# Designing a nanobody against a Pedobacter protein

The target is an RNA polymerase alpha subunit C-terminal domain-containing protein from Pedobacter, possibly just one domain of it.

Target sequence: MQEKRQGNEGFLDRAIDQLPVSDHFKNKSVELGFSTIRNITDLGWGKVMKLNGFCYSWFNELVKLLKNQGLLELLETK

Starting nanobody, numbered sequentially like the target: QVQLQESGGGLVQPGGSLRLSCAASGSVPGIFGMGWYRQAPGKQREPVAISYINGITYYAEPVKGRFTISRDNAQNKVYLQMNSLKPEDTAVYYCWLMQFSPEDDSWGQGTQVTVSS

This is the structural model for those sequences.
């Protein structure tokens, strides 16, 4: 846990099971191999789209979460 | 501010087809996704089909294989081809647009689709 200085980094490195997200999002994130949002944004669009087990409801919730934090553009960054 | 203009709704018999169109105007692009939601009487608004700029396309389960979303990025338009329409597709259909920036999503005023004998 890194971050008090940069809210974005605190959010990105917080355990997904501590975020205000649905049980579906938590469970699917574990299934896909993710513990933090940074794990996901480090992959970027191309690899996220190709994940075995990818589903739209998980992706839609991810998109809304990132947009609410002002971080949606991180999906484009590798 | 992005403004959305829908067209193409109407009354159609079961098994028929409609094509919805939506044009975005106003502020400069930075569009993350465009698509369609619907709201049937007594139900919550739900996503129907969404086209994201990275090539991801979402379809709700009840419409897979029957509805096709497409975009004209040069003109900031999105279309929904609705085939094999069923009475349960009856709803107000709203164009939806999300920008990369943290601004609120944009919504059209809605267009009525009624599927009835």
């Amino acid at each position: 846990m890194q971050e008090k200085r940069q809210g974005n980094e605190g959010f990105l490195d917080r355990a997904i099971d501590q975020l205000p997200v649905s049980d579906h999002f938590k469970n699917k994130s574990v299934e896909l191999g993710f513990s933090t949002i940074r794990n996901i944004t480090d992959l970027g669009w191309g690899k996220v789209m190709k994940l075995n087990g990818f589903c739209y409801s998980w992706f839609n919730e991810l998109v809304k979460l990132l947009k609410n934090q002002g971080l949606l553009e991180l999906l484009e960054t590798k | 501010q992005v403004q959305l203009q829908e067209s193409g709704g109407g009354l159609v018999q079961p098994g028929g087809s409609l094509r919805l169109s939506c044009a975005a105007s106003g502020s400069v692009p930075g569009i993350f996704g465009m698509g369609w939601y619907r709201q049937a009487p007594g139900k919550q608004r739900e996503p129907v089909a969404i086209s994201y700029i990275n090539g991801i396309t979402y379809y709700a389960e009840p419409v897979k294989g029957r509805f096709t979303i497409s975009r004209d990025n040069a003109q900031n338009k999105v279309y929904l081809q609705m085939n094999s329409l069923k009475p349960e597709d009856t709803a107000v259909y709203y164009c939806w647009l999300m920008q990369f920036s943290p601004e609120d999503d944009s919504w059209g005023q809605g267009t009525q689709v009624t599927v009835s004998s």

Every structure and every effect of a mutation described here is computed, not measured.

## The CDR loops and the target's helices

What do G30→R + I56→N + Q99→R do to the starting nanobody?

Prediction: Together they strengthen binding, and this design becomes the parent sequence. In CDR1, G30 has no steady contact, whereas arginine reaches the target's E76 to form a salt bridge. In CDR2, I56 lies against target W45, M49 and F59, and asparagine keeps only M49. In CDR3, position 99 trades a backbone hydrogen bond to target K67 for glancing contact with K67 and L72. The nanobody also engages target Y56 more fully, through a hydrogen bond from framework Y37 and packing from P47 and I50. No single mutation can take the credit.

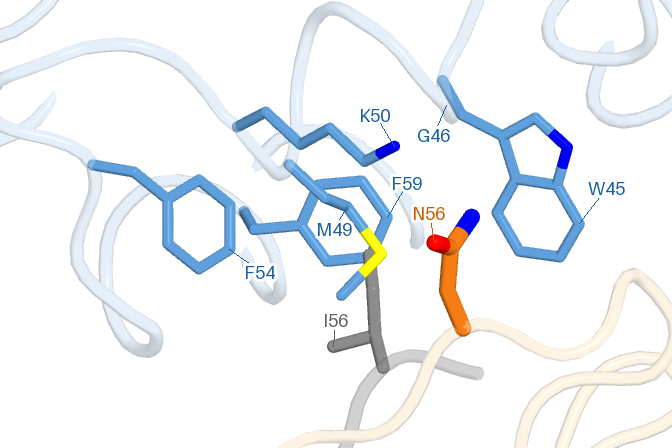
I56→N near target W45, M49 and F59, with the old side chain gray, the new one orange and the target's residues blue. Dashes in these pictures mark polar contacts in a single prediction; some don't hold up in repeat predictions, and the text doesn't count them.

What happens with M98→T in CDR3?

Prediction: Affinity is much lower, so the parent sequence stays. M98 rests against target V63 and K67, and with threonine the model cannot place the nanobody reliably. A short, branched, more polar side chain probably cannot cover the surface that flexible methionine reaches.

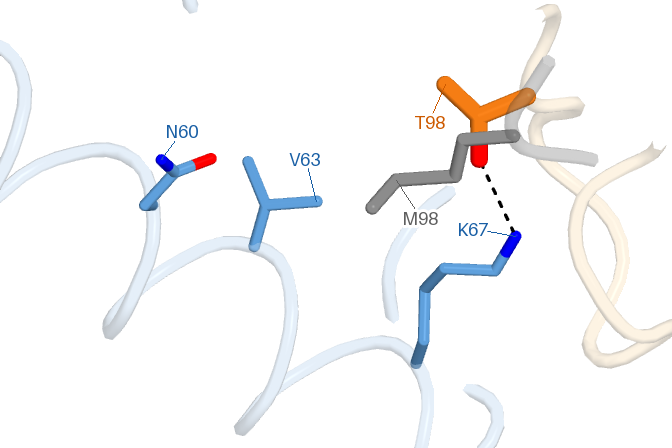
M98→T beside target N60, V63 and K67.

How does F32→D + R99→W fare?

Prediction: The pair weakens binding sharply and is dropped. The nanobody's F32 sits among target W45, V63, L72 and L75, while R99 only grazes K67 and L72. The new design has no dependable binding position. Putting a charge into that hydrophobic patch is the likelier problem, though the bulky tryptophan may contribute.

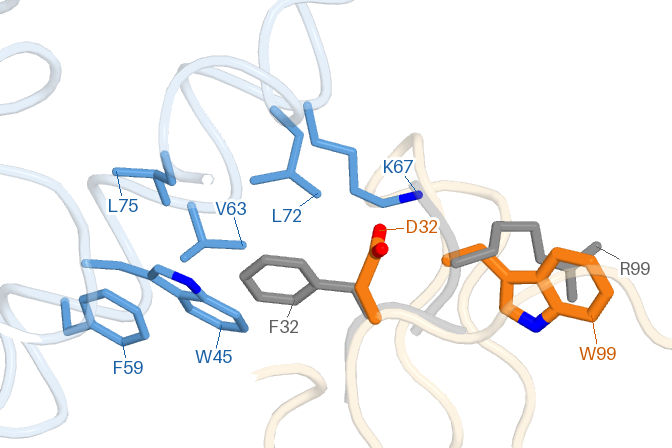
F32→D + R99→W laid onto the parent's pose, with target W45, V63, K67 and L72.

## Around target W45 and Y56

What is the effect of I53→S in CDR2?

Prediction: Affinity is much higher, and S53 joins the parent sequence. Isoleucine presses against target W45, while serine only brushes it. Elsewhere, the nanobody's F32 gains contact with target F59, and its F100 with W45. The smaller side chain may let these aromatic rings settle closer, so that giving up packing at one position improves it at others.

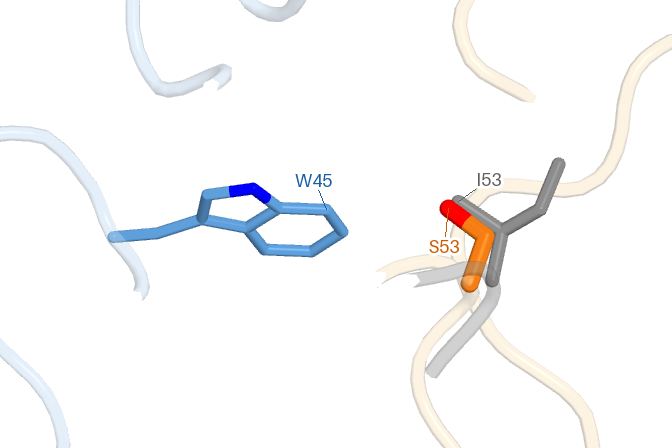
I53→S next to target W45.

What about F32→W + Y58→M?

Prediction: Binding weakens considerably, and neither mutation is kept. Tryptophan retains F32's contacts with target W45, V63, L72 and L75 but loses F59. Methionine still meets target Y56, though without tyrosine's ring. The nanobody's F100 also loses W45. The larger ring at 32 may disturb a close fit, but its effect cannot be separated from the change at 58.

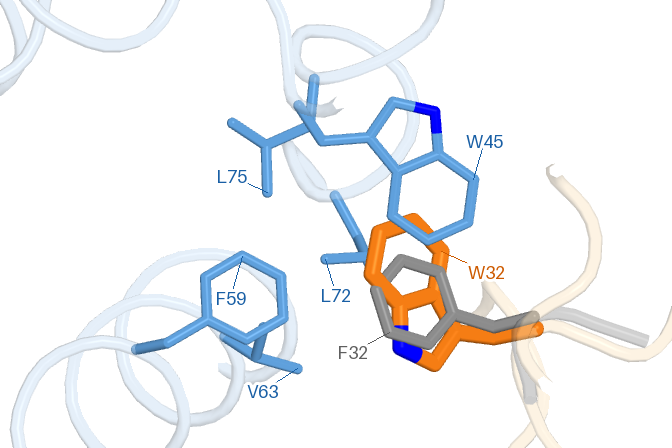
F32→W among target W45, F59, V63, L72 and L75.

How do Y52→N + Y58→D play out in CDR2?

Prediction: Affinity falls a long way, leaving the parent sequence in place. The nanobody's Y52 covers target W45, M49 and F59, and its Y58 lies against target Y56. With both replaced, the docking becomes uncertain. Small polar side chains are presumably poor substitutes for broad rings on such a hydrophobic surface.

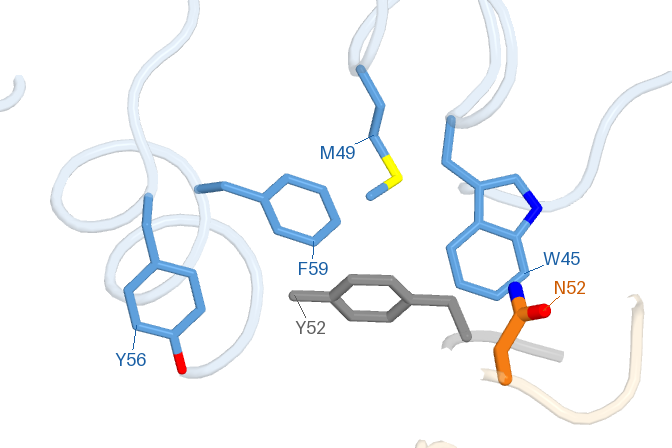
Y52→N laid onto the parent's pose, with target W45, M49, Y56 and F59.

## CDR3, target K67 and the neighbouring loops

What follows from S53→V + R99→D + E103→Y?

Prediction: This design has lower affinity and is set aside. In the current parent, the backbones of R99 and E103 both hydrogen-bond to target K67. Those bonds survive, and D99 adds a salt bridge to the lysine. V53 contacts target W45 and E76 where serine made only light contact with W45, and the nanobody's Y37 packs against target Y56. However, the F32–F59 and F100–W45 contacts that arrived with S53 disappear. Renewed bulk at 53 may cost more than the salt bridge offers.

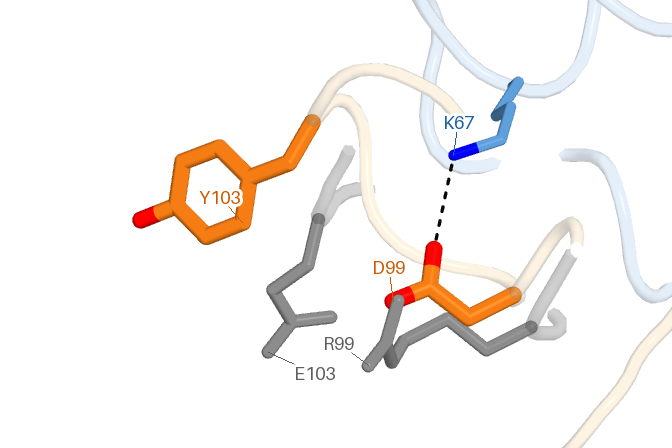
R99→D + E103→Y around target K67.

Where does S53→D + Y58→M + D105→T lead?

Prediction: It greatly weakens binding, so the parent sequence is unchanged. The nanobody's S53 is only lightly in touch with target W45, and D105 with K67, while Y58 leans on target Y56. No trustworthy arrangement emerges for the new design. A charge beside W45 and the lost ring at 58 are both plausible causes.

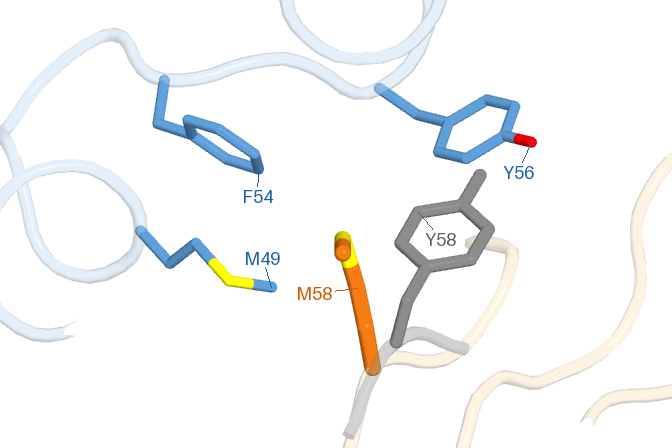
Y58→M laid onto the parent's pose, with target M49, F54 and Y56.

What comes of S101→T + D104→P in CDR3?

Prediction: Affinity is higher, and both mutations are carried into the parent sequence. Threonine keeps serine's backbone hydrogen bond to target K67, and position 104 has no steady contact before or after. The nanobody's F32 even loses target L75, so the contacts do not explain the gain. Proline restricts the backbone and might steady the loop, but that is conjecture.

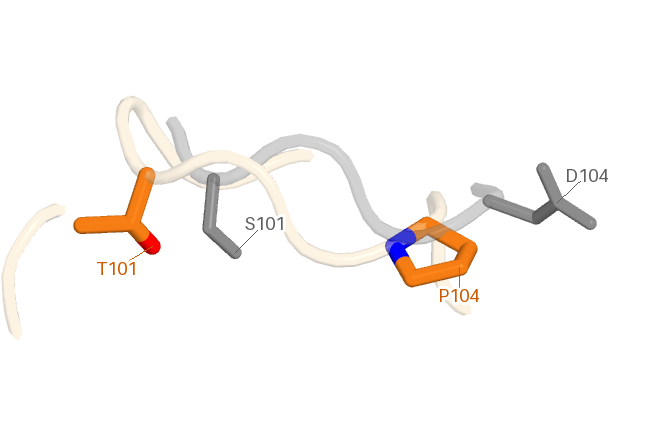
S101→T + D104→P, with no target residue close enough to be drawn.

What does M98→T do in this updated loop?

Prediction: Once again it weakens binding severely and is rejected. Methionine still lies against target V63 and K67, and threonine again leaves the complex poorly defined. The same result from this lone mutation in two backgrounds makes a good case that M98 matters.

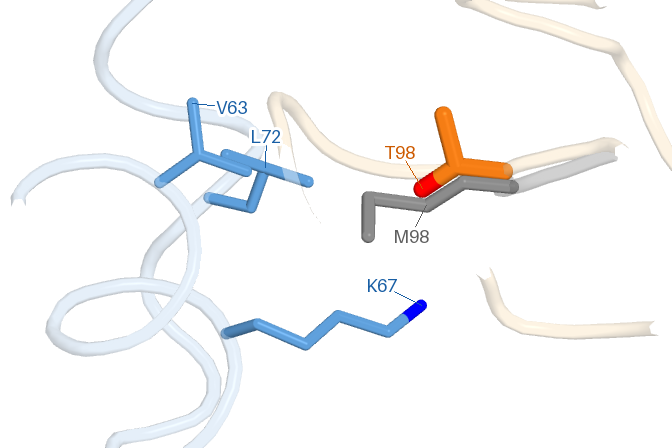
M98→T laid onto the parent's pose, with target V63, K67 and L72.

And M98→Q + E103→Q?

Prediction: Affinity is lower, and the parent sequence holds. In place of methionine's packing against target V63 and K67, Q98 merely skims those residues and N60. Q103 preserves the backbone bond to K67 and the nanobody's D105 gains a salt bridge to it, but F100 loses target W45. Glutamine is about as long as methionine, so the looser contact suggests that position 98 benefits from nonpolar character as well as reach.

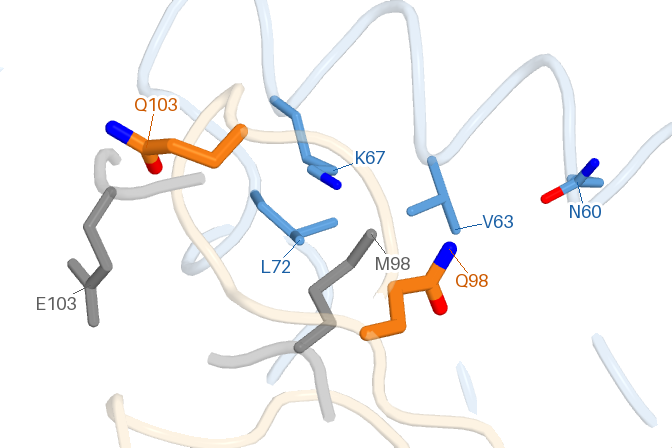
M98→Q + E103→Q near target N60, V63, K67 and L72.

## The acidic edge and the hydrophobic face

How does the nanobody respond to R30→E + D105→E?

Prediction: Affinity drops steeply, and the pair is discarded. In the parent, R30 forms salt bridges with target E73 and E76, while D105 hardly contacts K67. The model finds no convincing placement for the new design. The mutation at 105 is conservative, so the likelier cause is the charge reversal at 30, which would set a glutamate against the target's glutamates.

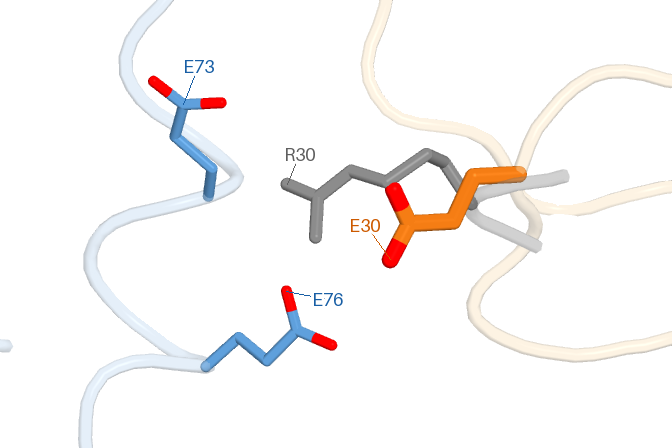
R30→E laid onto the parent's pose, with target E73 and E76.

What is the result of S53→I + Y58→M + M98→W?

Prediction: Binding is far weaker, and none of these is adopted. In the parent, S53 now sits against target W45, Y58 against Y56, and M98 against V63 and K67. The mutated nanobody has no reliable pose. Isoleucine undoes an earlier favorable change, methionine removes a ring, and tryptophan may be too large for position 98. Any of them could contribute.

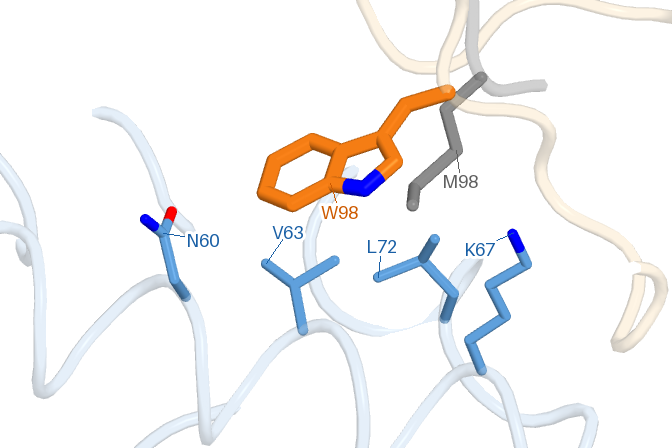
M98→W beside target N60, V63, K67 and L72.

What changes with R30→N + Y58→R + F100→Y?

Prediction: Affinity is markedly lower, so the parent sequence remains. Neutral N30 gives up the salt bridges to target E73 and E76. R58 still contacts target Y56, but the hydrogen bond from the nanobody's Y37 to that residue is gone. Y100 keeps phenylalanine's contacts with target L72, E73 and E76 but loses W45. With losses across the interface, the blame cannot be assigned to one mutation.

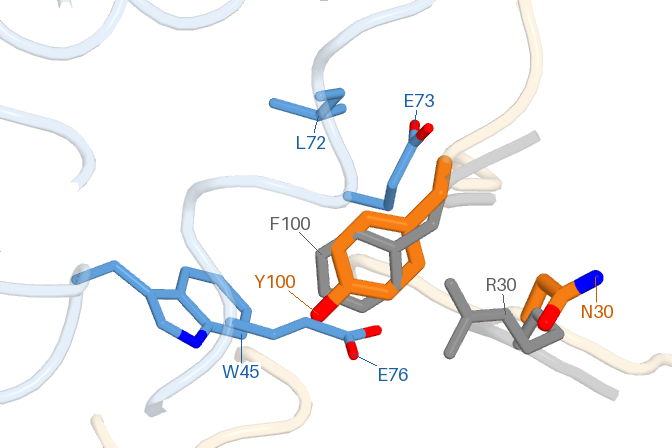
F100→Y and R30→N with target W45, L72, E73 and E76.

How do F32→V + Y52→F + Y58→F compare with the parent?

Prediction: They weaken binding substantially and are not retained. F32 reaches target W45, F59, V63 and L72, but valine reaches only W45. F52 keeps target M49 and F59 while exchanging W45 for Y56, and F58 stays against Y56. The shrunken side chain at 32 is the most visible loss, though removing the tyrosine hydroxyls may matter too.

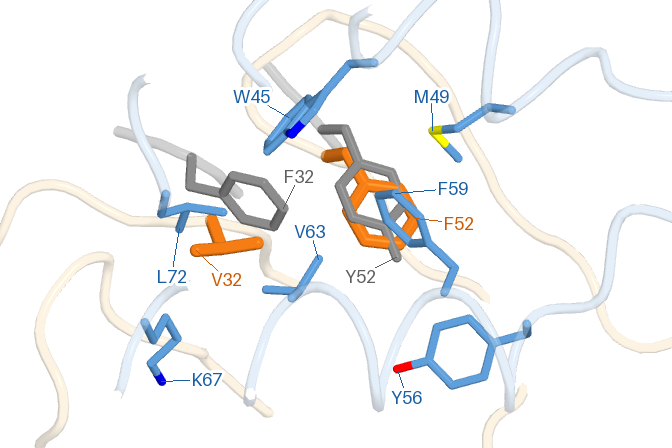
Y52→F and F32→V with target W45, M49, Y56, F59, V63 and L72.

What do I50→L + F100→L bring?

Prediction: Affinity is far lower, and the parent sequence stands. Leucine at 50 contacts target Y56 as isoleucine does. At 100, leucine keeps target L72 and E73 but loses W45 and E76, and the nanobody's S53 also comes away from W45. A hydrophobic side chain alone may not be enough at 100, where the ring spans more surface, although the altered branching at 50 could also play a part.

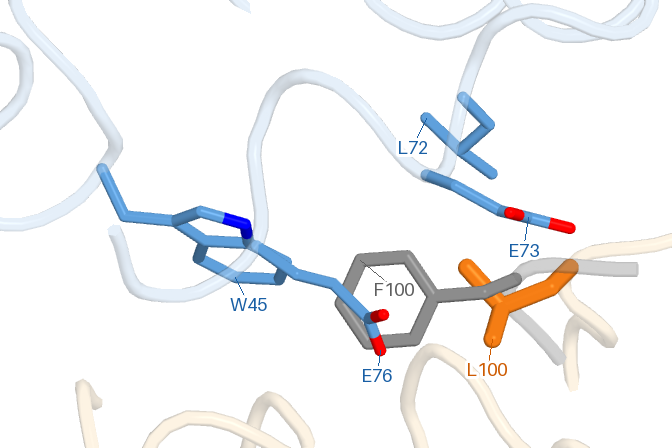
F100→L with target W45, L72, E73 and E76.

## What this target wants from a binder

The best design carries G30→R + I53→S + I56→N + Q99→R + S101→T + D104→P. Its modelled interface is confident, and its predicted affinity is much higher than the starting nanobody's.

Final sequence: QVQLQESGGGLVQPGGSLRLSCAASGSVPRIFGMGWYRQAPGKQREPVAISYSNGNTYYAEPVKGRFTISRDNAQNKVYLQMNSLKPEDTAVYYCWLMRFTPEPDSWGQGTQVTVSS

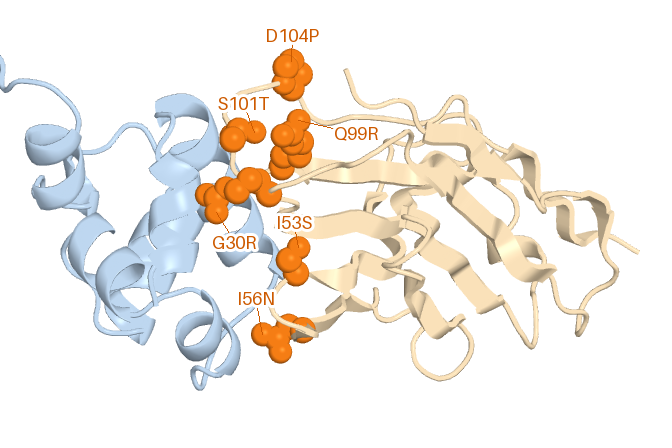
The whole final complex, with the target pale blue, the nanobody pale orange and the side chains that differ from the start as orange spheres.

The predictions favor well-fitted rings over the target's hydrophobic face: binder F32 against W45, F59, V63 and L72, Y52 against W45, M49 and F59, and F100 reaching from W45 to L72, E73 and E76. Target Y56 is met by binder P47, I50 and Y58, with a hydrogen bond from Y37. Every design that replaces one of the rings at 32, 52, 58 or 100 has much lower predicted affinity, though always with other mutations present.

The clearest single-position evidence favors a small, uncharged serine at binder position 53, beside target W45, and a long, nonpolar methionine at 98, against V63 and K67. Around this core, the predictions favor a positive charge at 30 facing target E73 and E76, and a CDR3 that hydrogen-bonds to K67 through the backbone at 99, 101 and 103, with T101 and P104 favored as a pair.

They argue against bulk at 53, short or polar side chains at 98, charges in the hydrophobic patch and an acidic residue at 30. Designs that add a salt bridge to target K67 while losing contact with W45 are also predicted to bind more weakly.